User: Which surface of the target does this nanobody cover? The target is archemetzincin from a Bryobacterales bacterium.

Target sequence: MRRLDRRFDPQAAYDITRRQYGSALLLRRLVEAAPPGAVKILGLTEHDLFIPMLSFLFGQAQVGGVAALVSLARLRPEFHGWPPEPALLRERARKECFHELGHAFGLVHCEDRGCVMSLSTALAQVDAKRAEYCQDCQALLPRAGFGSEDQ

Starting nanobody: QVQLQESGGGLVQAGSSLRLACAATGSSIKNDLVGWYRQAPGKQRGMVAIIFDNGSTEYADSVKGRFTISRDNAKNTVYLQMNSLKPEDTATYYCHAYDLTLNPDDDDDYEYWGQGTQVTVSS

Folding the sequences together gives this model.
């Protein structure tokens, strides 16, 4: 996995009425930034996200595509009026990153509420699931040959 | 590309039931986020019910327990079962779909609206 040290101006994605950023445009910018030959690119943002049908979302990905996006905004306890808790934020972020990367590798939502691929529409659901793919979802993930060279 | 057509609206008495259908043509909506929205004259369009690709649902508080959204992917159709209708449910009901698979190279809209179907509930 390689970290890209690039920043995007998110202002074109901003919706002043919602005070939120449209995730589809940010995801498009992330695809454009992907190096040639990149298998997947994952973006992290501090900005709060929306799509037209939802009041917010924690992240979005192209299902079976190259790009995944995670917002840290609503994962932070302080967004909800609680004191900062860096370990909790890291655990939540790890779950959401696995979730969106799972989509990028072609996984859809899982009915197992403990699987990282289960749909979460609230923080409590994120906190209740594991940062792990269940056996069924794990079996659907592509492999690089017969090795354990997952990145 | 996706065309959404609502049907099933009408004039009914309070307490009656109606079932709205949103039939999609052009492409499958099985992986879409699909919802029913309604708009009464002079009011903003508001969410009534949403169904996710995994079958999970969300409802506006005003319709919980009375309305049920469902999908039949074989028919490429989403339904809204409306029970115990009240005059306050009078509105034009719109079907809305959002393509969750997203292709950032695609210039097309990921969002589709139907033309609406009128529901009128008399007392």
């Amino acid at each position: 996995m390689r970290r890209l040290d690039r920043r995007f101006d998110p202002q074109a994605a901003y919706d002043i009425t919602r005070r939120q950023y449209g995730s589809a445009l940010l995801l498009r910018r992330l695809v454009e930034a992907a190096p040639p030959g990149a298998v997947k690119i994952l973006g992290l943002t501090e900005h709060d996200l929306f799509i037209p049908m939802l009041s917010f979302l924690f992240g979005q990905a192209q299902v079976g595509g190259v790009a995944a996006l995670v917002s840290l905004a609503r994962l932070r306890p302080e967004f909800h009026g609680w004191p900062p808790e860096p370990a909790l934020l890291r655990e939540r972020a790890r779950k959401e990153c696995f979730h969106e990367l799972g989509h990028a590798f072609g996984l859809v939502h899982c009915e197992d509420r403990g699987c990282v691929m289960s749909l979460s529409t609230a923080l409590a659901q994120v906190d209740a699931k594991r940062a792990e793919y269940c056996q069924d979802c794990q079996a659907l993930l592509p492999r690089a040959g017969f090795g354990s060279e997952d990145q | 590309q996706v065309q959404l057509q609502e049907s099933g609206g009408g004039l009914v008495q309070a307490g009656s039931s109606l079932r709205l259908a949103c039939a999609a043509t052009g492409s499958s909506i099985k992986n879409d986020l699909v919802g029913w929205y309604r708009q009464a004259p002079g009011k903003q369009r508001g969410m009534v019910a949403i169904i996710f690709d995994n079958g999970s649902t969300e409802y506006a508080d005003s319709v919980k327990g009375r309305f049920t959204i469902s999908r039949d992917n074989a028919k490429n159709t989403v339904y809204l079962q409306m029970n115990s209708l009240k005059p306050e449910d009078t509105a034009t009901y719109y079907c809305h779909a959002y393509d969750l698979t997203l292709n950032p190279d695609d210039d097309d809209d990921y969002e589709y609206w139907g033309q609406g179907t009128q529901v009128t509930v008399s007392s």

Advisor: It covers mostly loops: target I51 to L54, V63, H109, L119 and T121, along with Q60 on a strand. Target M53 is a focal point, contacted by binder L33, Y37, H96 and Y98. Numbering is sequential along each chain, with no antibody scheme. All structures and binding changes here are computational predictions, not observations.

User: Binder G35, in CDR1, only grazes target M53. What would you expect G35Y to do to the strength of binding?

Advisor: Probably weaken it greatly, so glycine stays. The variant has no reliably predicted pose. A plausible reading is that a tyrosine ring crowds the space that target M53 occupies.

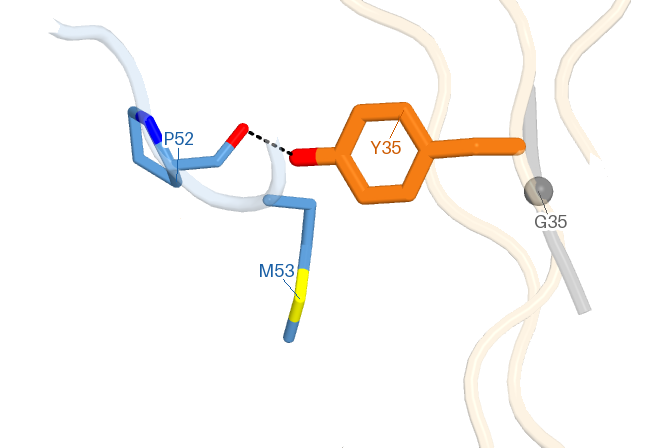
G35Y is shown near target P52 and M53, with the old side chain gray, the new one orange and target residues blue. Each close-up shows one of several predicted models, with close polar atoms joined by dashes; only those that persist from model to model count as bonds in the text.

User: Binder E111, in CDR3, rests against target P52. Does E111V leave binding intact?

Advisor: No, it is predicted to impair binding, and the edit is dropped. The complex cannot be modelled with confidence, so I can only suggest that a branched, nonpolar side chain suits this spot less well than an acidic one.

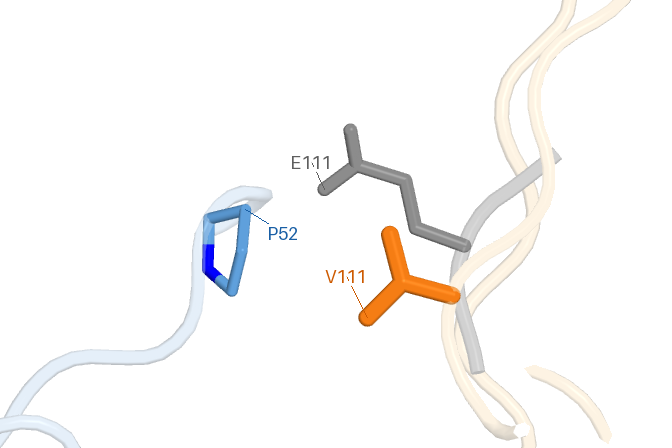
E111V is shown beside target P52.

User: Binder V34, in CDR1, has only marginal contact with target M53. What happens to affinity when V34I is introduced?

Advisor: Predicted affinity holds steady, and valine stays. Isoleucine also just brushes M53, so its extra carbon seems to add nothing to the interface.

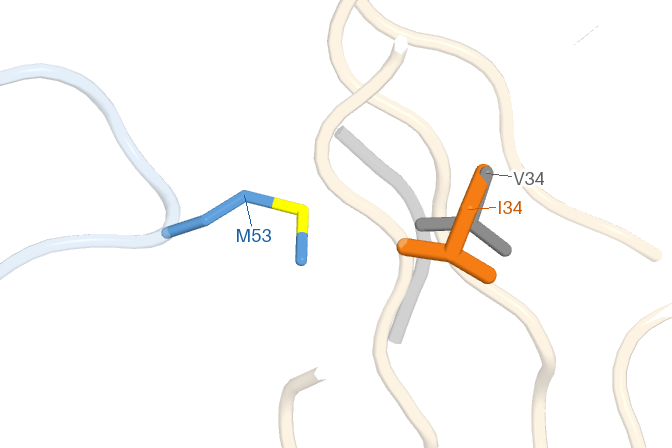
V34I is shown near target M53.

User: Binder D53, in CDR2, lies against target H109 and hydrogen-bonds to it. Label the D53E variant as gain, loss or neutral.

Advisor: A predicted loss, so aspartate remains. No dependable pose emerges. Glutamate preserves the charge but adds a carbon, which may carry the carboxylate past the best position for bonding to the histidine.

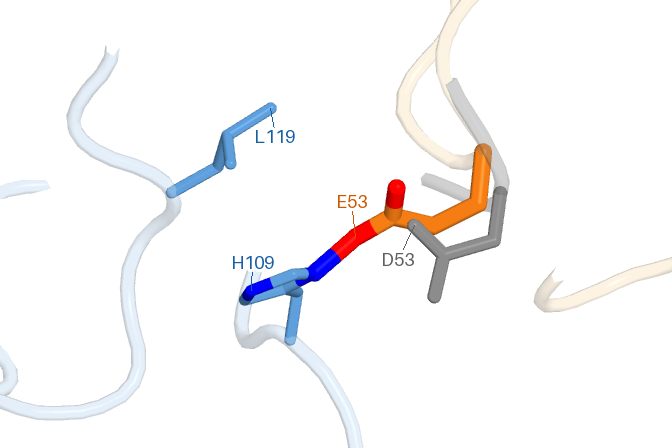
D53E is shown with target H109 and L119.

User: Binder L102, in CDR3, leans on target Q60. Is the L102I variant predicted to bind more strongly?

Advisor: No, it is predicted to bind more weakly, and leucine is retained. Its placement on the target is uncertain. The two residues are equal in size, but isoleucine branches nearer the backbone, which could disturb the fit or the loop's shape.

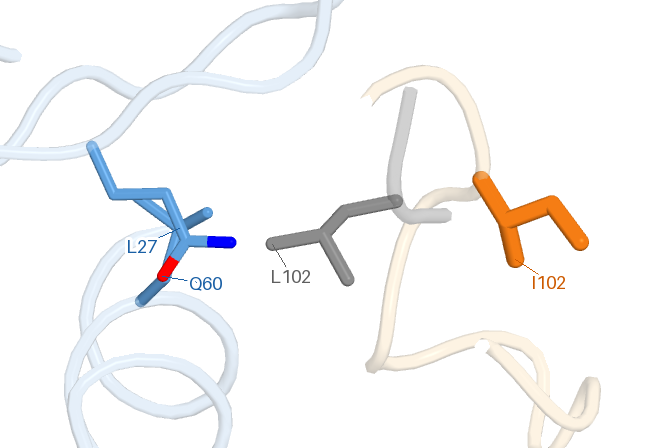
L102I is shown with target L27 and Q60.

User: Return to binder D53 and its hydrogen bond to target H109. Evaluate D53W: better binder, worse binder or equivalent?

Advisor: A far worse binder by prediction, so the starting design stands. There is no trustworthy pose, but tryptophan removes the carboxylate and adds much bulk. Together with D53E, this suggests a need for a short polar partner for the histidine.

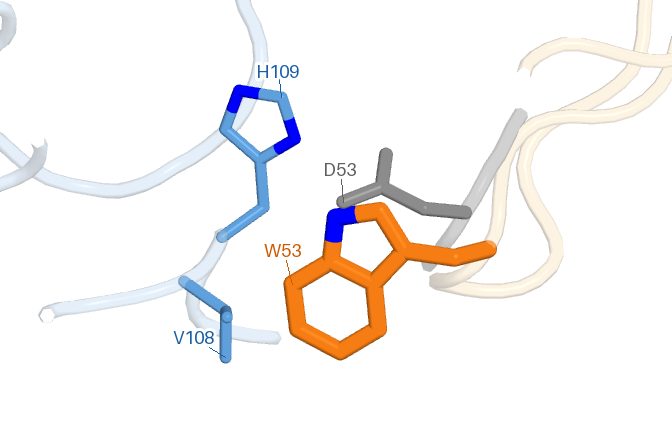
D53W is shown with target V108 and H109, the variant laid onto the earlier design's pose.

User: Binder Y110, in CDR3, just reaches target A24. What would you expect Y110W to do to binding, if anything?

Advisor: Probably nothing, and it is not carried forward. The larger ring does settle against target A24 and R28, both in a helix. Why these added contacts bring no predicted benefit is unclear.

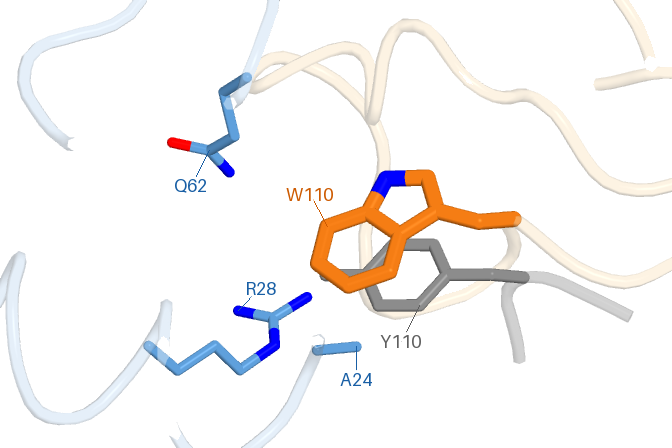
Y110W is shown with target A24, R28 and Q62.

User: Binder D108, also in CDR3, has no consistent contact with the target. Does D108W leave binding intact?

Advisor: Yes, and it is predicted to improve it, making this the best design so far. The tryptophan lies against target L27, R28 and V31 on the helix and Q62 in a loop, while binder Y110 gains contact with target A24. The broad ring probably helps by burying nonpolar surface that a small, charged aspartate cannot cover.

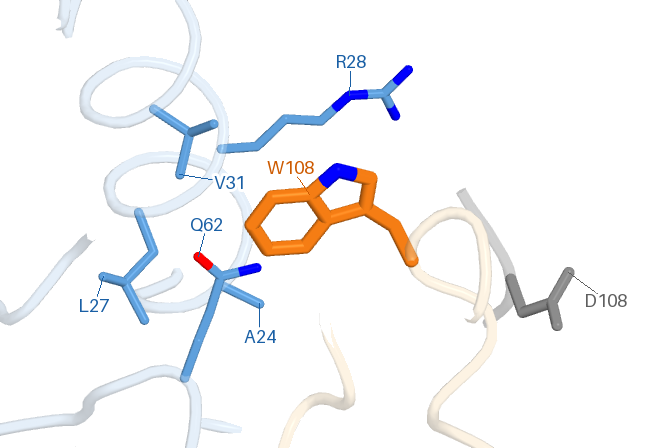
D108W is shown with target A24, L27, R28, V31 and Q62, the old binder laid onto the new pose.

User: With W108 in place, binder E111 still rests on target P52. What happens to affinity with E111D?

Advisor: Computed affinity is about level with the best design so far, so glutamate stays. The shorter aspartate hardly reaches P52. Since valine fares worse here, charge or polarity may matter more than close packing against the proline.

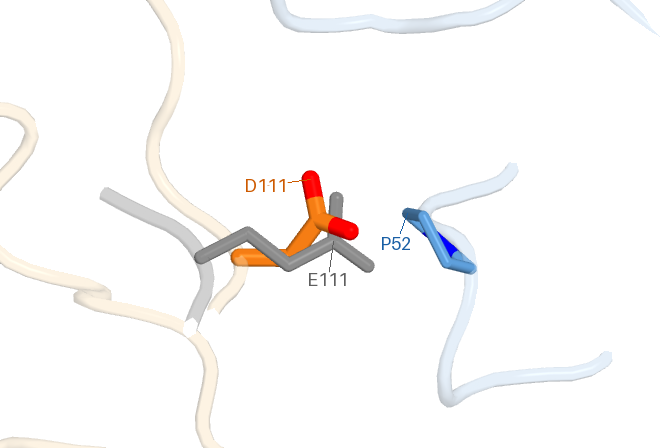
E111D is shown beside target P52.

User: Binder T101, in CDR3, sits against target V63, and their backbones share a hydrogen bond. Is T101S a gain, a loss or neutral?

Advisor: Neutral in the prediction, and threonine is kept. Serine preserves both interactions with V63, suggesting that the threonine methyl is dispensable. Elsewhere, binder Y98 loses a hydrogen bond to target Q60 and binder Y110 loses its contact with target A24, at no evident cost.

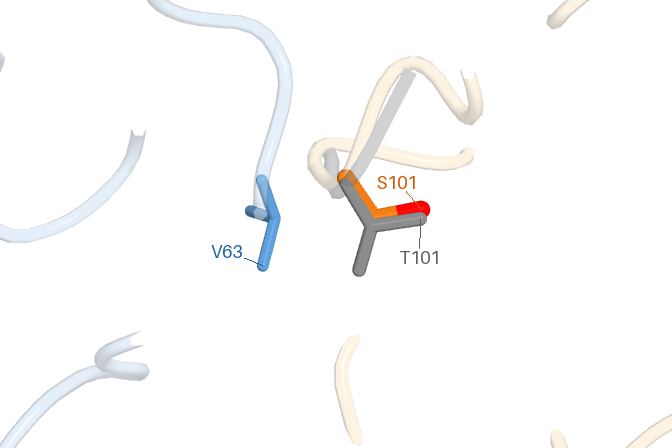
T101S is shown beside target V63.

User: Binder Y98, in CDR3, spans target I51, P52 and M53 and hydrogen-bonds to target Q60. Is the Y98D variant predicted to bind more strongly?

Advisor: No, it is predicted to bind far more weakly, so tyrosine stays. No convincing pose results. The likely problem is that a small charged group replaces a ring covering a hydrophobic stretch, where burying a charge is costly.

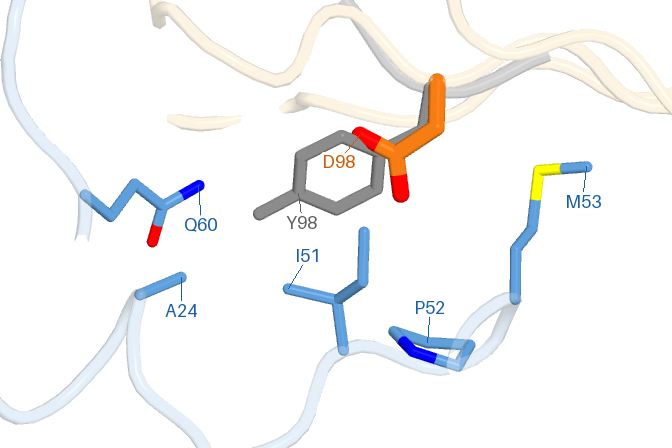
Y98D is shown with target A24, I51, P52, M53 and Q60.

User: Binder N54, in CDR2, contacts target L119. Does N54D make a better, worse or equivalent binder?

Advisor: A worse binder, as modelled, and the edit is set aside. Aspartate keeps the L119 contact and forms a salt bridge with target R113. Binder Y37 gains a hydrogen bond to the backbone of target M53, while binder I50 loses contact with that methionine. The contacts alone do not settle the cause, but stripping water from a charge beside leucine may cost more than the salt bridge returns.

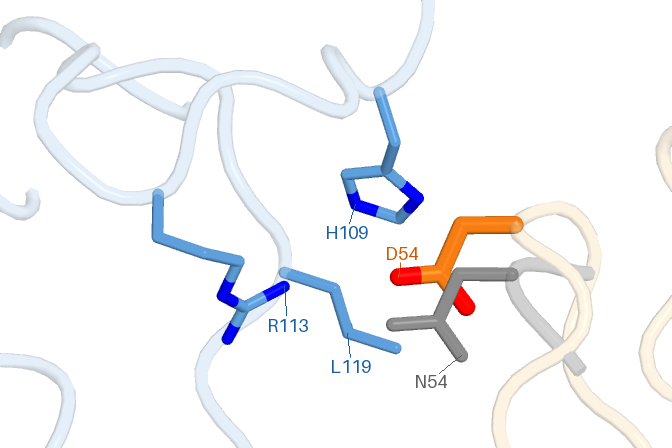
N54D is shown with target H109, R113 and L119.

User: What would you expect from N54V, replacing that same asparagine against target L119?

Advisor: Stronger binding is expected, and this becomes the best design so far, carrying V54 and W108. Valine touches target H109 as well as L119. A small nonpolar side chain seems to match this patch better than either asparagine or aspartate.

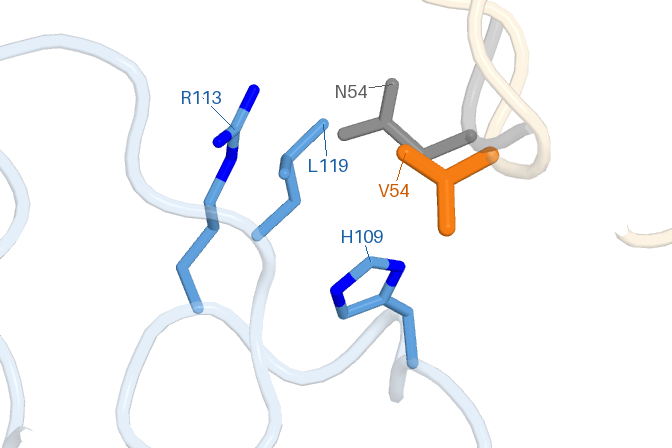
N54V is shown with target H109, R113 and L119.

User: Binder V54 now touches target H109 and L119, and binder T101 has its packing and backbone bond with target V63. Do V54N and T101V together leave binding intact?

Advisor: No, they are predicted to impair it severely, and neither is kept. The restored asparagine touches only L119, while V101 stays against V63 but loses the backbone hydrogen bond. Undoing a favorable edit presumably contributes, and swapping the threonine hydroxyl for a methyl may shift the loop. T101V does not appear alone, so its share is uncertain.

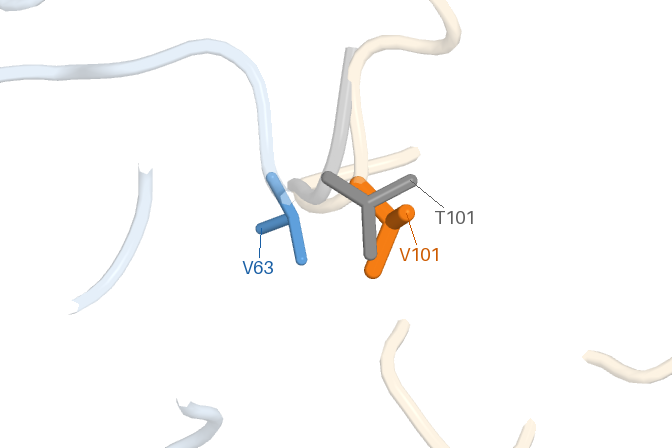
T101V is shown beside target V63.

User: Binder E58, in CDR2, makes no lasting target contact, and binder T101 holds target V63 as before. What happens to affinity when E58I and T101Y are both introduced?

Advisor: Predicted affinity rises, and both edits join the best design so far. I58 only skims target L54. Y101 keeps both interactions with V63, lies against target H103, V108 and H109, and hydrogen-bonds to the backbone and side chain of H109. The backbone of binder L100 also gains a hydrogen bond to target Q60, and binder P104 meets target Q62. A long ring tipped with a hydroxyl plausibly suits this histidine-lined patch, but the gain cannot be assigned to either edit alone.

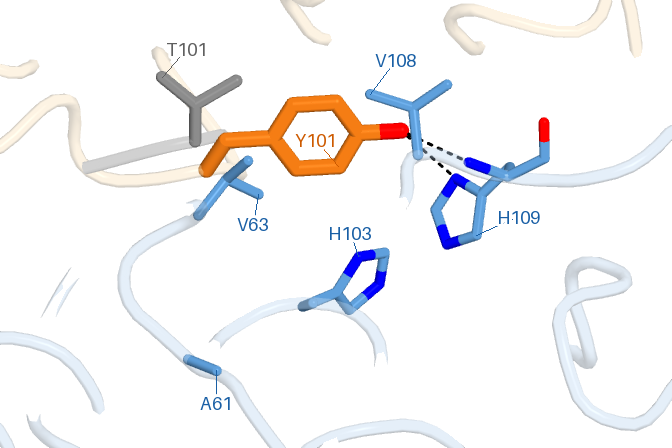
T101Y is shown with target A61, V63, H103, V108 and H109.

User: Binder L100, in CDR3, now bonds through its backbone to target Q60. Label L100P as gain, loss or neutral.

Advisor: A computed loss, so leucine stays. Proline retains the bond to Q60, so the contacts do not explain the result. Its ring may restrict the loop unfavorably.

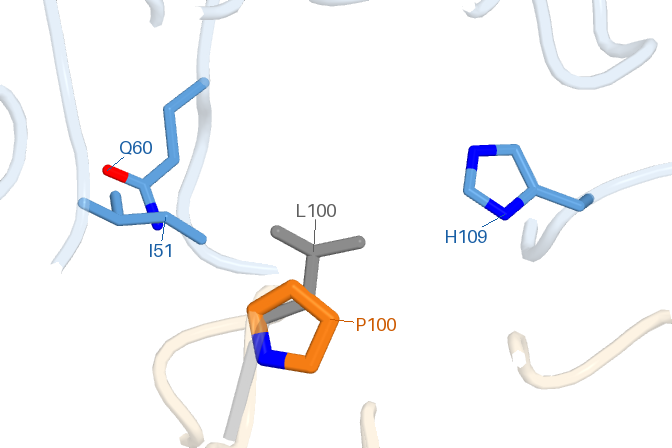
L100P is shown with target I51, Q60 and H109.

User: Which design comes out best overall?

Advisor: The one carrying N54V, E58I, T101Y and D108W. It is predicted to bind far better than the starting nanobody, with moderate confidence in the modelled interface.

Final sequence: QVQLQESGGGLVQAGSSLRLACAATGSSIKNDLVGWYRQAPGKQRGMVAIIFDVGSTIYADSVKGRFTISRDNAKNTVYLQMNSLKPEDTATYYCHAYDLYLNPDDDWDYEYWGQGTQVTVSS

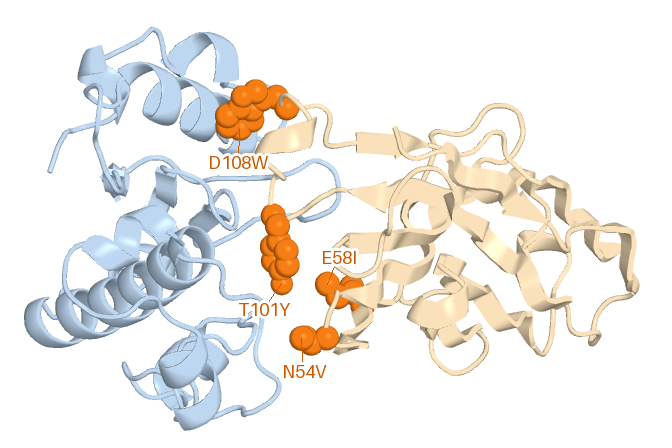
The whole final complex is shown with the target pale blue, the binder pale orange and the side chains that differ from the start as orange spheres.

User: What does this target want from a binder?

Advisor: The predictions favor largely nonpolar and aromatic cover for the target loop from I51 to L54, supplied by binder L33, I50, F52, H96 and Y98. Around target H109 and L119, they favor a short hydrogen-bonding aspartate at binder position 53 and a small hydrophobic residue at 54. In CDR3, they favor tryptophan at 108 against the target helix, leucines at 100 and 102, and an acidic residue at 111. Tyrosine at 101, favored in combination with I58, reaches the target histidines while preserving the backbone bond to target V63.

They argue against a bulky ring at binder position 35, longer side chains at 53, negative charge at 54 or 98, proline at 100, isoleucine at 102 and valine at 111, with valine at 101 also suspect. Added contacts are not enough in themselves: neither a larger ring at 110 nor a salt bridge from 54 improves predicted binding.